# Minibinder design against an Actinomycetes SCP orthologue domain

The target is a bacterial SCP orthologue domain-containing protein from Actinomycetes.

Target sequence: MSAGIGAPSSVLMPQRGTAAYDRSMPPRRRTDPADGRAALARWQDGADDRATRATAVRFTLEELADVAPGRSVEVRVPPDGAVQAVEGPRHTRGTPPNVVETDPQTWLALAAGELTWDEARAGGRLRASGDRADISHLLPLQAARRR

Starting binder sequence: GYEELYDMMEYLVEQNGDSENYVDLMYEFFRSYMIEELGFKDDEEIRKEFKRFLREFYKKYPLPEIEEYLRQ

Predicted starting complex, target first:
Amino acid sequence: MSAGIGAPSSVLMPQRGTAAYDRSMPPRRRTDPADGRAALARWQDGADDRATRATAVRFTLEELADVAPGRSVEVRVPPDGAVQAVEGPRHTRGTPPNVVETDPQTWLALAAGELTWDEARAGGRLRASGDRADISHLLPLQAARRR
Amino acid sequence: GYEELYDMMEYLVEQNGDSENYVDLMYEFFRSYMIEELGFKDDEEIRKEFKRFLREFYKKYPLPEIEEYLRQ
Repeated sequence: MSAGIGAPSSVLMPQRGTAAYDRSMPPRRRTDPADGRAALARWQDGADDRATRATAVRFTLEELADVAPGRSVEVRVPPDGAVQAVEGPRHTRGTPPNVVETDPQTWLALAAGELTWDEARAGGRLRASGDRADISHLLPLQAARRR
Repeated sequence: GYEELYDMMEYLVEQNGDSENYVDLMYEFFRSYMIEELGFKDDEEIRKEFKRFLREFYKKYPLPEIEEYLRQ
């Protein structure tokens, strides 16, 4: 058999919501995992330059979205990035979203297990808005654990 | 700079484009950048600057939610 026939034969994936849109979207970008892990390691060793921080934040946000895929919670870490994550009802226009918002250093500390969810909230560095916004059970991220 | 903003906005749309409110998300990040990185006052001039940015962004990514925002 030629190597090019690996099309997913599970073609009968049910019609769970036919793709909503054929839009002109920016090309999908994923942080290269090797680059993401290297940036995390540098941050854990004390690096605070913007490039290291942004790479680490984007990598960890992408990891969150991979381990808990969904559209029910928006996780914002300005200025570096934001993702949709967590199974559940999608946010609809006209209703408040479920939002987690925090700064890059707090996010990375949460992801790495250096700070707990309760500590971040008590310190005023994390806001969780909406009944489904508590994602503490997903932290720390396995990909961000110290070696 | 403009290239950093453009890259950030592409990332947001790329990661959040299925969300019905992604243009509002773009605005919040744009506003944060203008205030925190560039020292702008938090006033309606930031929204005018955002719309100017979106008109350029729309040329490359003619998305319906951006078009709707620009019509306001």

All structures and binding effects described here, however plausible, are computed and have not been measured.

Step 1. Replacing binder Glu28 with Tyr, in helix 2, is predicted to improve binding. The glutamate has no lasting contact with the target, whereas the tyrosine lies against target strand residues Arg76 and Glu101 and hydrogen bonds to the latter. A ring with a polar tip seems well suited to this charged surface. The design becomes the baseline, the best so far, on which further replacements are made.

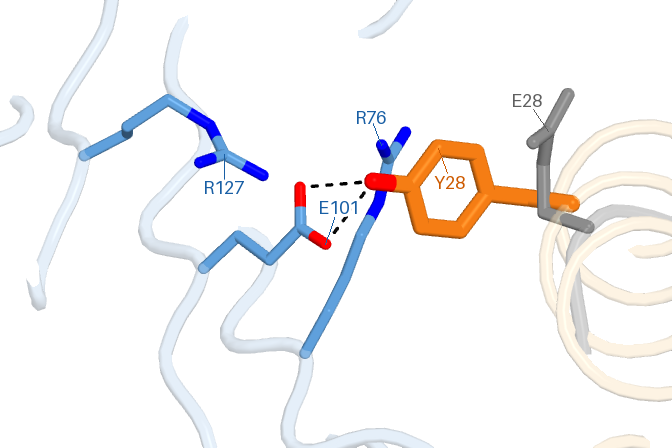
Glu28 to Tyr near Arg76, Glu101 and Arg127, with the old side chain in gray, the new one in orange and target residues in blue. These views use one predicted model apiece and draw its polar contacts as dashes; the description keeps to bonds found in a majority of the models.

Step 2. Glu4 to Gln, in binder helix 1, is computed to be favorable. The glutamate's salt bridge to target Arg50 disappears, and the glutamine finds no steady partner. Binder Tyr28 gains contact with target Pro78, but the local contacts do not explain the improvement. Gln4 joins Tyr28 in the baseline.

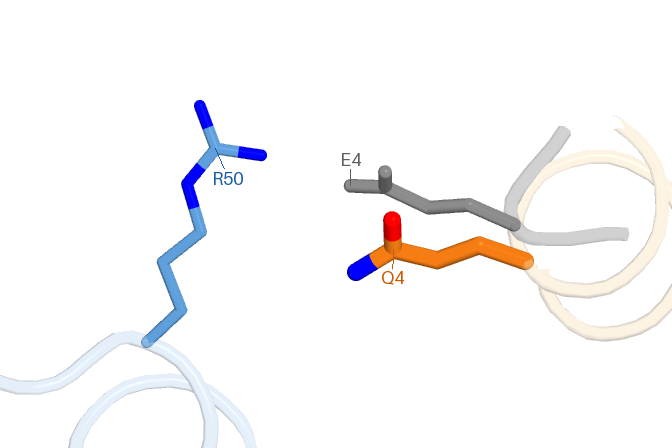
Glu4 to Gln beside target Arg50.

Step 3. Tyr28 to Asn comes out behind in the prediction. Where the ring rests against target Arg76, Pro78 and Glu101, the shorter amide only grazes Arg76. Polarity without the ring's reach and surface appears insufficient, and the baseline keeps Tyr28.

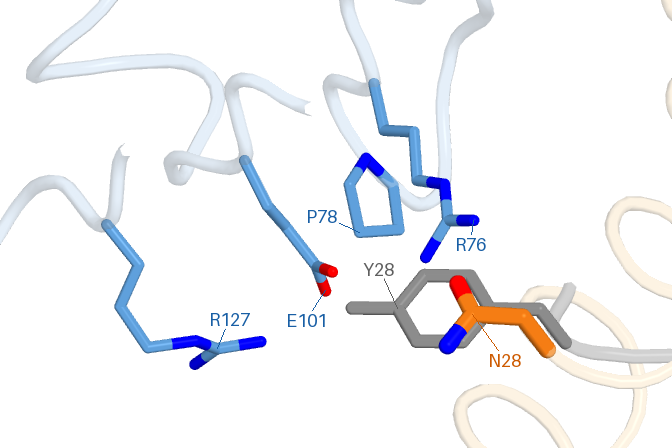
Tyr28 to Asn with target Arg76, Pro78 and Glu101.

Step 4. Gly17 to Met with Asn21 to Glu, both in the loop after binder helix 1, is predicted to be highly damaging. Glycine only brushes target Met25, while methionine lies against target Ala82, Val83 and Gln84. Glu21 loses the asparagine's hydrogen bond to target His91 and merely skims target Arg93. The binder also moves on the target. Lost loop flexibility or the lost bond could be responsible, and neither replacement is kept.

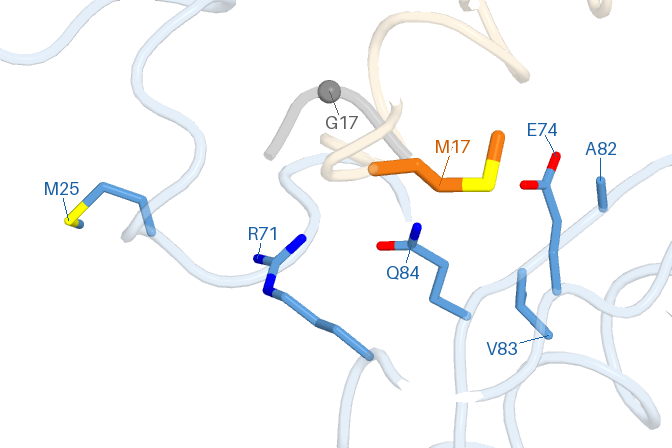
Gly17 to Met with target Met25, Ala82, Val83 and Gln84.

Step 5. Tyr11 to Ser with Tyr61 to Met is computed to be strongly unfavorable. In binder helix 1, Tyr11 nestles against target Arg29, Arg58 and Gly81 and hydrogen bonds to target Glu62; serine scarcely reaches Arg58. Loop residue 61 trades target Pro26 for target Tyr21 as the binder repositions. The missing ring at 11 is a plausible cause, though this pair cannot establish that. The baseline stands.

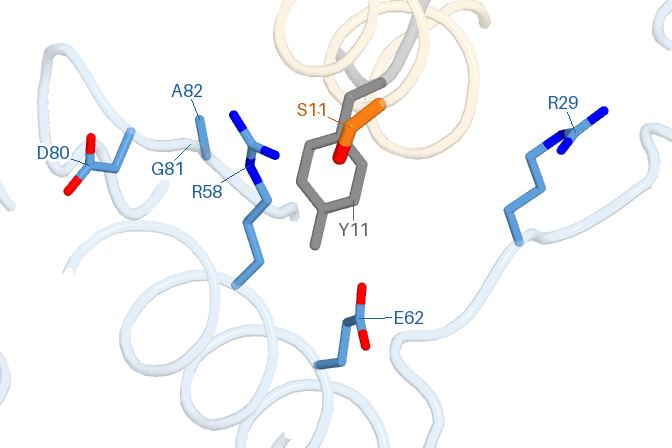
Tyr11 to Ser among target Arg29, Arg58, Glu62 and Gly81.

Step 6. Asn16 to Tyr with Glu37 to Asp falls far behind in the prediction. At the end of binder helix 1, Asn16 hydrogen bonds to the backbone of target Ala82 and Gln84 and to the Gln84 side chain. Tyrosine covers the same stretch but keeps only the bond to the Gln84 backbone. In helix 2, the shorter Asp37 loses the salt bridge to target Arg50. Either loss could matter, and both replacements are dropped.

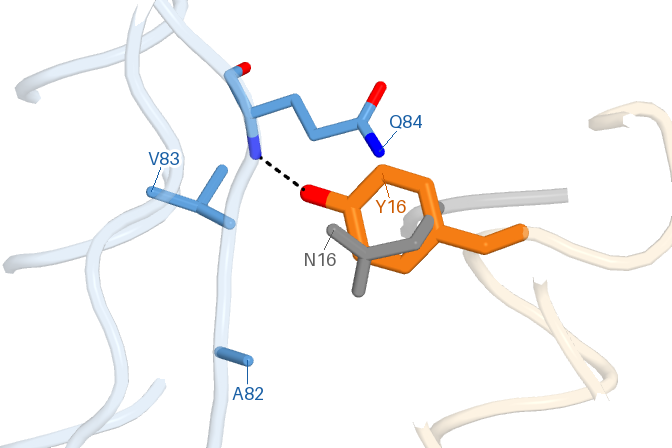
Asn16 to Tyr against target Ala82, Val83 and Gln84.

Step 7. Asp18 to Val with Leu63 to Phe, both in binder loops, is predicted to impair binding. Valine cannot keep the aspartate's salt bridge to target Arg71, and the residue's backbone hydrogen bond moves from target Arg90 to Arg23. Residue 63 leaves target Met25 for target Tyr21. With the whole binder displaced, the individual effects are unclear. The baseline is unchanged.

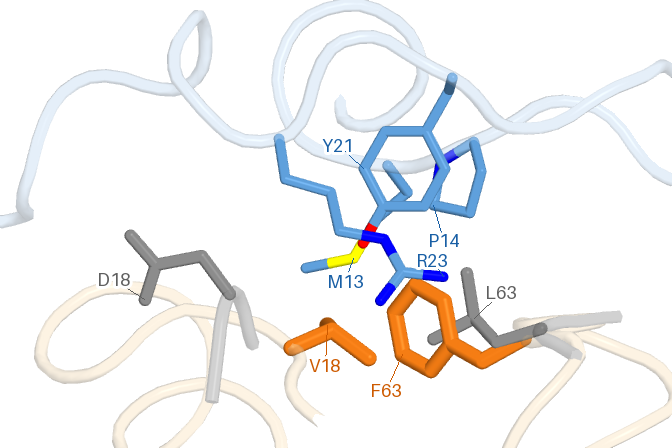
Asp18 to Val and Leu63 to Phe near target Met13, Pro14, Tyr21 and Arg23, with the old binder overlaid on the new pose.

Step 8. Tyr11 to Lys is predicted to impair binding severely. Lysine gives up the ring's packing and its hydrogen bond to target Glu62, retaining only a glancing contact with target Arg58. Binder Asp7 also loses its salt bridges to target Arg29 and Arg58. A flexible, positive side chain is probably a poor match for a site flanked by arginines, so Tyr11 stays.

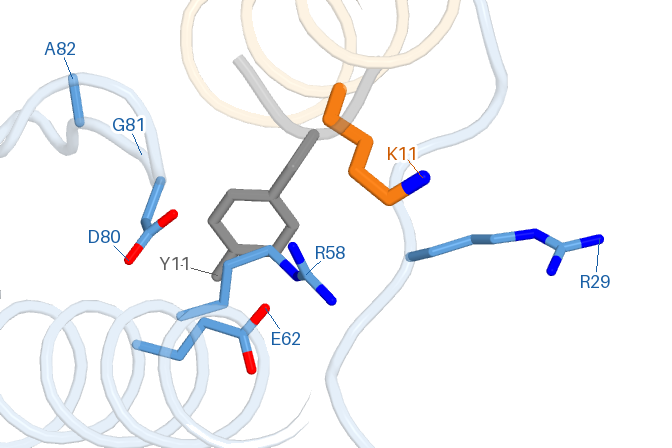
Tyr11 to Lys among target Arg29, Arg58 and Glu62.

Step 9. Asp7 to Gln with Glu37 to Trp is computed to be very unfavorable. Asp7, in binder helix 1, pairs with target Arg29 and Arg58, while glutamine makes no persistent contact. Trp37 leans on target Arg50 but cannot form the glutamate's salt bridge. The binder settles differently, perhaps because both replacements remove charges that complement the target. Neither is carried forward.

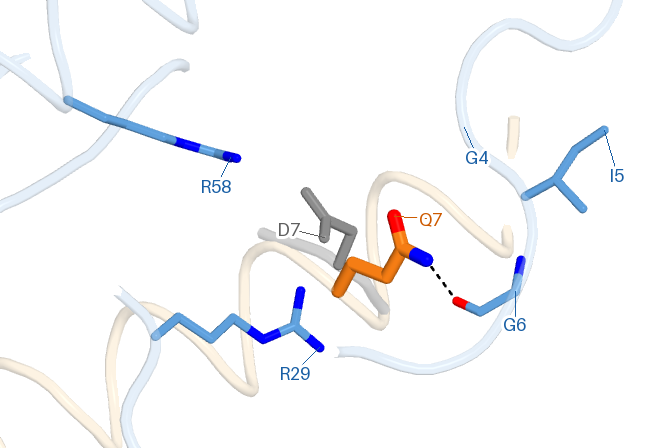
Asp7 to Gln with target Arg29, Arg58 and nearby Gly4, Ile5 and Gly6.

Step 10. Tyr28 to Asp is predicted to be damaging. Aspartate forms a salt bridge with target Arg76 but gives up the ring's packing against target Arg76, Pro78 and Glu101. Taken with the asparagine result, this suggests that covering the patch matters more than pairing with its arginine. The baseline retains tyrosine.

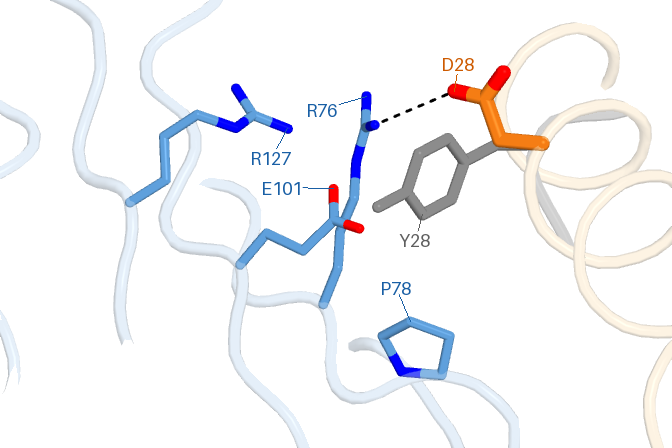
Tyr28 to Asp with target Arg76, Pro78 and Glu101.

Step 11. Tyr11 to Trp comes out behind the baseline in the prediction. The larger ring still meets target Arg58 and Gly81 and hydrogen bonds to target Glu62, and it extends to target Ala82 and Val83. However, it leaves target Arg29, and binder Asp7 loses its salt bridge to Arg58. The penalty is smaller than with lysine, which suggests that an aromatic hydrogen bond donor fills part of the role. It is not adopted.

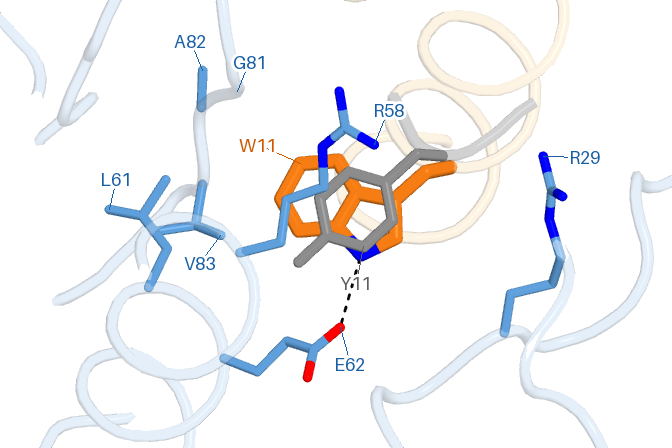
Tyr11 to Trp among target Arg29, Arg58, Glu62, Gly81, Ala82 and Val83.

Step 12. For Tyr11 to Asp, the computed effect is strongly unfavorable. Aspartate makes a salt bridge to target Arg29, but the ring's packing and the bond to target Glu62 are gone, as are both salt bridges of binder Asp7. Since both charges fare badly here, the site seems to depend more on shape and hydrogen bonding. Tyr11 remains.

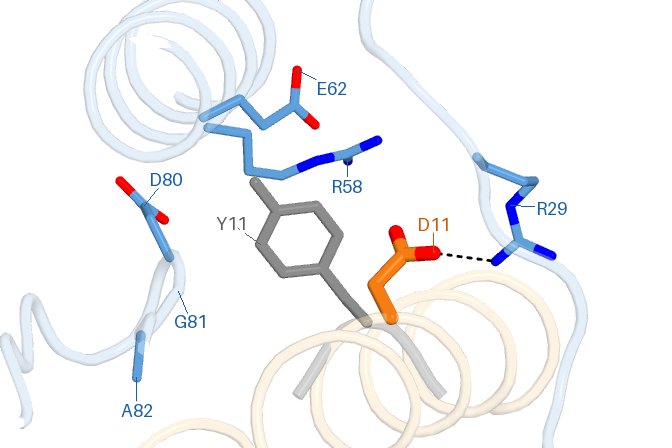
Tyr11 to Asp among target Arg29, Arg58 and Glu62.

Step 13. Glu14 to Ile with Phe29 to Leu is predicted to be very damaging. In binder helix 1, isoleucine stays against target Pro26 and Pro27 but loses the glutamate's salt bridge and backbone hydrogen bond to target Arg29. In helix 2, Phe29 spans target Arg76 through Pro79, plus Gly81 and Ala82, while leucine reaches only Gly81. The binder slips to a new position. Both losses are plausible causes, and the pair is discarded.

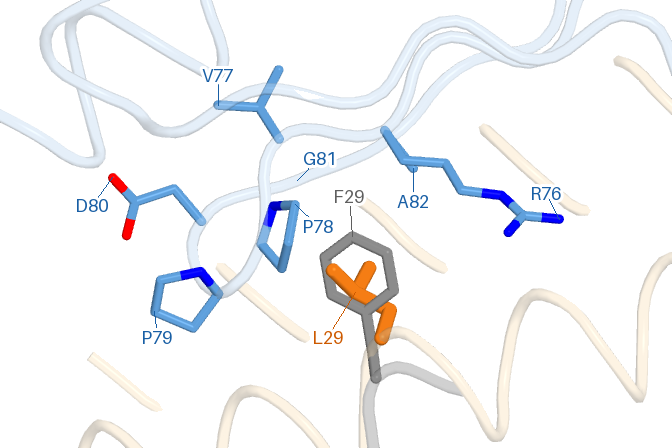
Phe29 to Leu beside the target segment from Arg76 to Ala82.

Step 14. Gln4 to Glu with Met8 to Ile, both in binder helix 1, is predicted to be advantageous. Glu4 restores the salt bridge to target Arg50, and isoleucine sits against target Pro79 as methionine does. Binder Tyr28 loses contact with target Pro78. The result differs from the step 1 design only at position 8 and ranks above it, which points to Ile8 as helpful. Its stiffer, branched side chain may fit the proline better, though the contacts show no difference. This becomes the baseline.

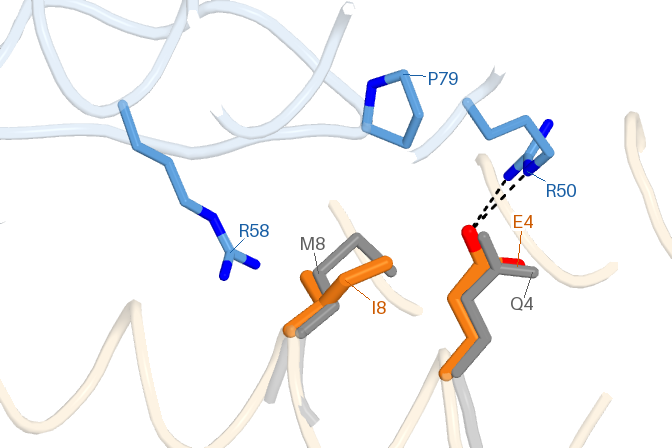
Met8 to Ile and Gln4 to Glu with target Arg50, Arg58 and Pro79.

Step 15. Tyr11 to Leu lands far behind in the prediction. Leucine keeps contact with target Arg58 but loses target Arg29, Gly81 and the hydrogen bond to Glu62. The binder moves, and its Asp7 and Glu14 lose salt bridges to Arg58 and Arg29, respectively. Hydrophobic bulk alone apparently cannot stand in for tyrosine, and the baseline holds.

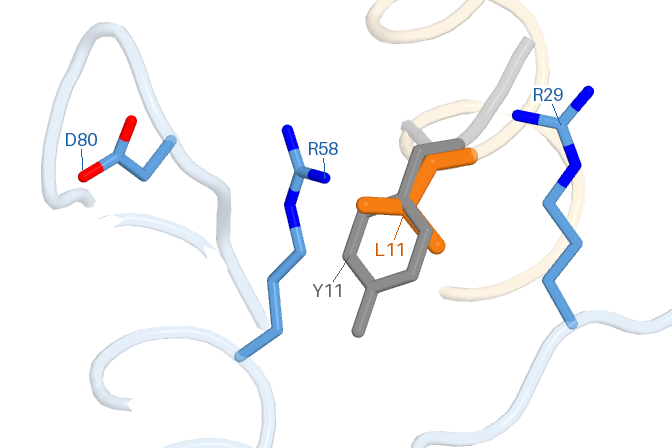
Tyr11 to Leu near target Arg29, Arg58 and Asp80, with the old binder overlaid on the new pose.

Step 16. Tyr11 to Gly with Glu14 to Asp is predicted to impair binding greatly. Glycine vacates the ring's site, leaving only a faint contact with target Arg29. Asp14 hydrogen bonds to the backbone of target Arg28 and Arg29, but loses the salt bridge and the contacts with target Pro26 and Pro27. Earlier steps suggest that removing Tyr11 could suffice, so the cost of Asp14 is unknown. Neither is kept.

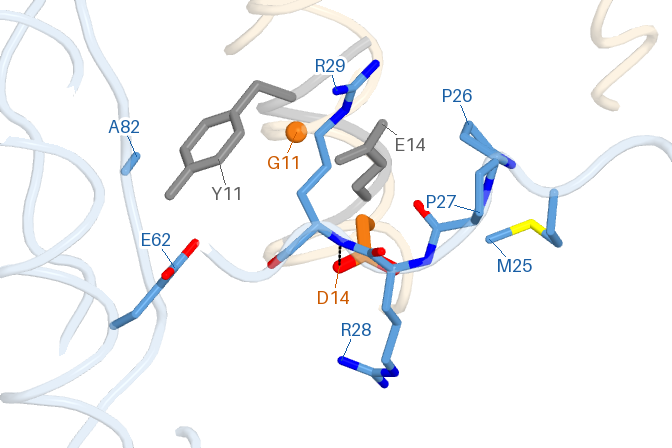
Glu14 to Asp and Tyr11 to Gly with target Met25 through Arg29, Glu62 and Ala82.

Step 17. Tyr61 to Asp is computed to be unfavorable. The tyrosine rests on target loop residues Met25 and Pro26, whereas aspartate has no stable target contact. The binder reorients, and its Asp7 and Tyr11 part from target Arg29. This nonpolar patch probably offers little to a small charged side chain, and Tyr61 is retained.

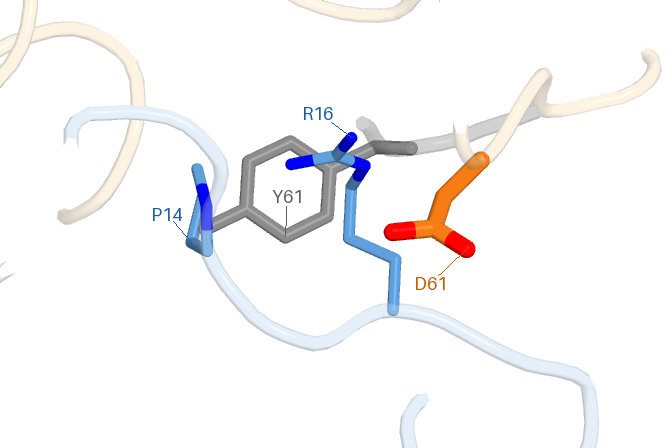
Tyr61 to Asp near target Pro14 and Arg16, with the old binder overlaid on the new pose.

The best design overall is that of step 14, carrying Met8 to Ile and Glu28 to Tyr, with position 4 back at its original glutamate. It is predicted to bind far better than the starting design, and its interface is modelled with confidence.

Final binder sequence: GYEELYDIMEYLVEQNGDSENYVDLMYYFFRSYMIEELGFKDDEEIRKEFKRFLREFYKKYPLPEIEEYLRQ

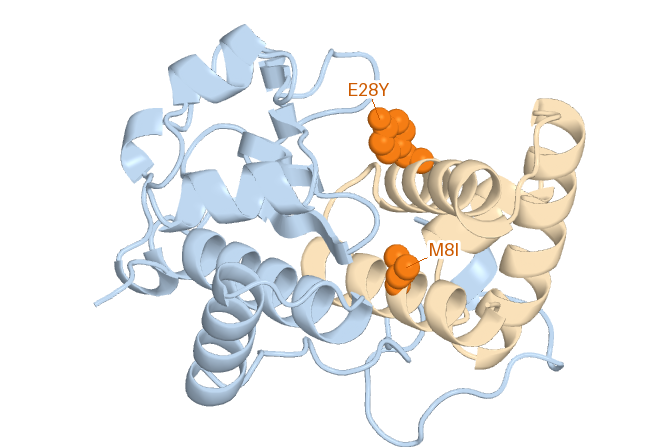
The final complex, with the target in pale blue, the binder in pale orange and side chains that differ from the start as orange spheres.

Against this target, the predictions favor tyrosine at binder position 11, set among target Arg29, Arg58 and Gly81 and hydrogen bonded to Glu62. Charged or aliphatic substitutes cost a great deal, and even tryptophan falls short. They also favor tyrosine at binder position 28, over target Arg76 and Glu101, rather than an acid or a short amide. Nonpolar patches suit isoleucine at binder position 8, against target Pro79, and tyrosine at 61, against target Met25 and Pro26.

Other preferences rest on paired replacements and are less certain. They include binder Phe29 across the target's Arg76 to Ala82 segment, Asn16 bonded to target Ala82 and Gln84, and the native loop residues Gly17, Asn21 and Leu63. They also include acids facing target arginines: Asp7 with Arg29 and Arg58, Glu14 with Arg29, Asp18 with Arg71, and Glu37 with Arg50. The salt bridge from binder position 4 appears dispensable.

The predictions argue against trading a well-seated aromatic ring for a salt bridge, and against replacements that displace the binder or disturb its contacts with target Arg29 and Arg58.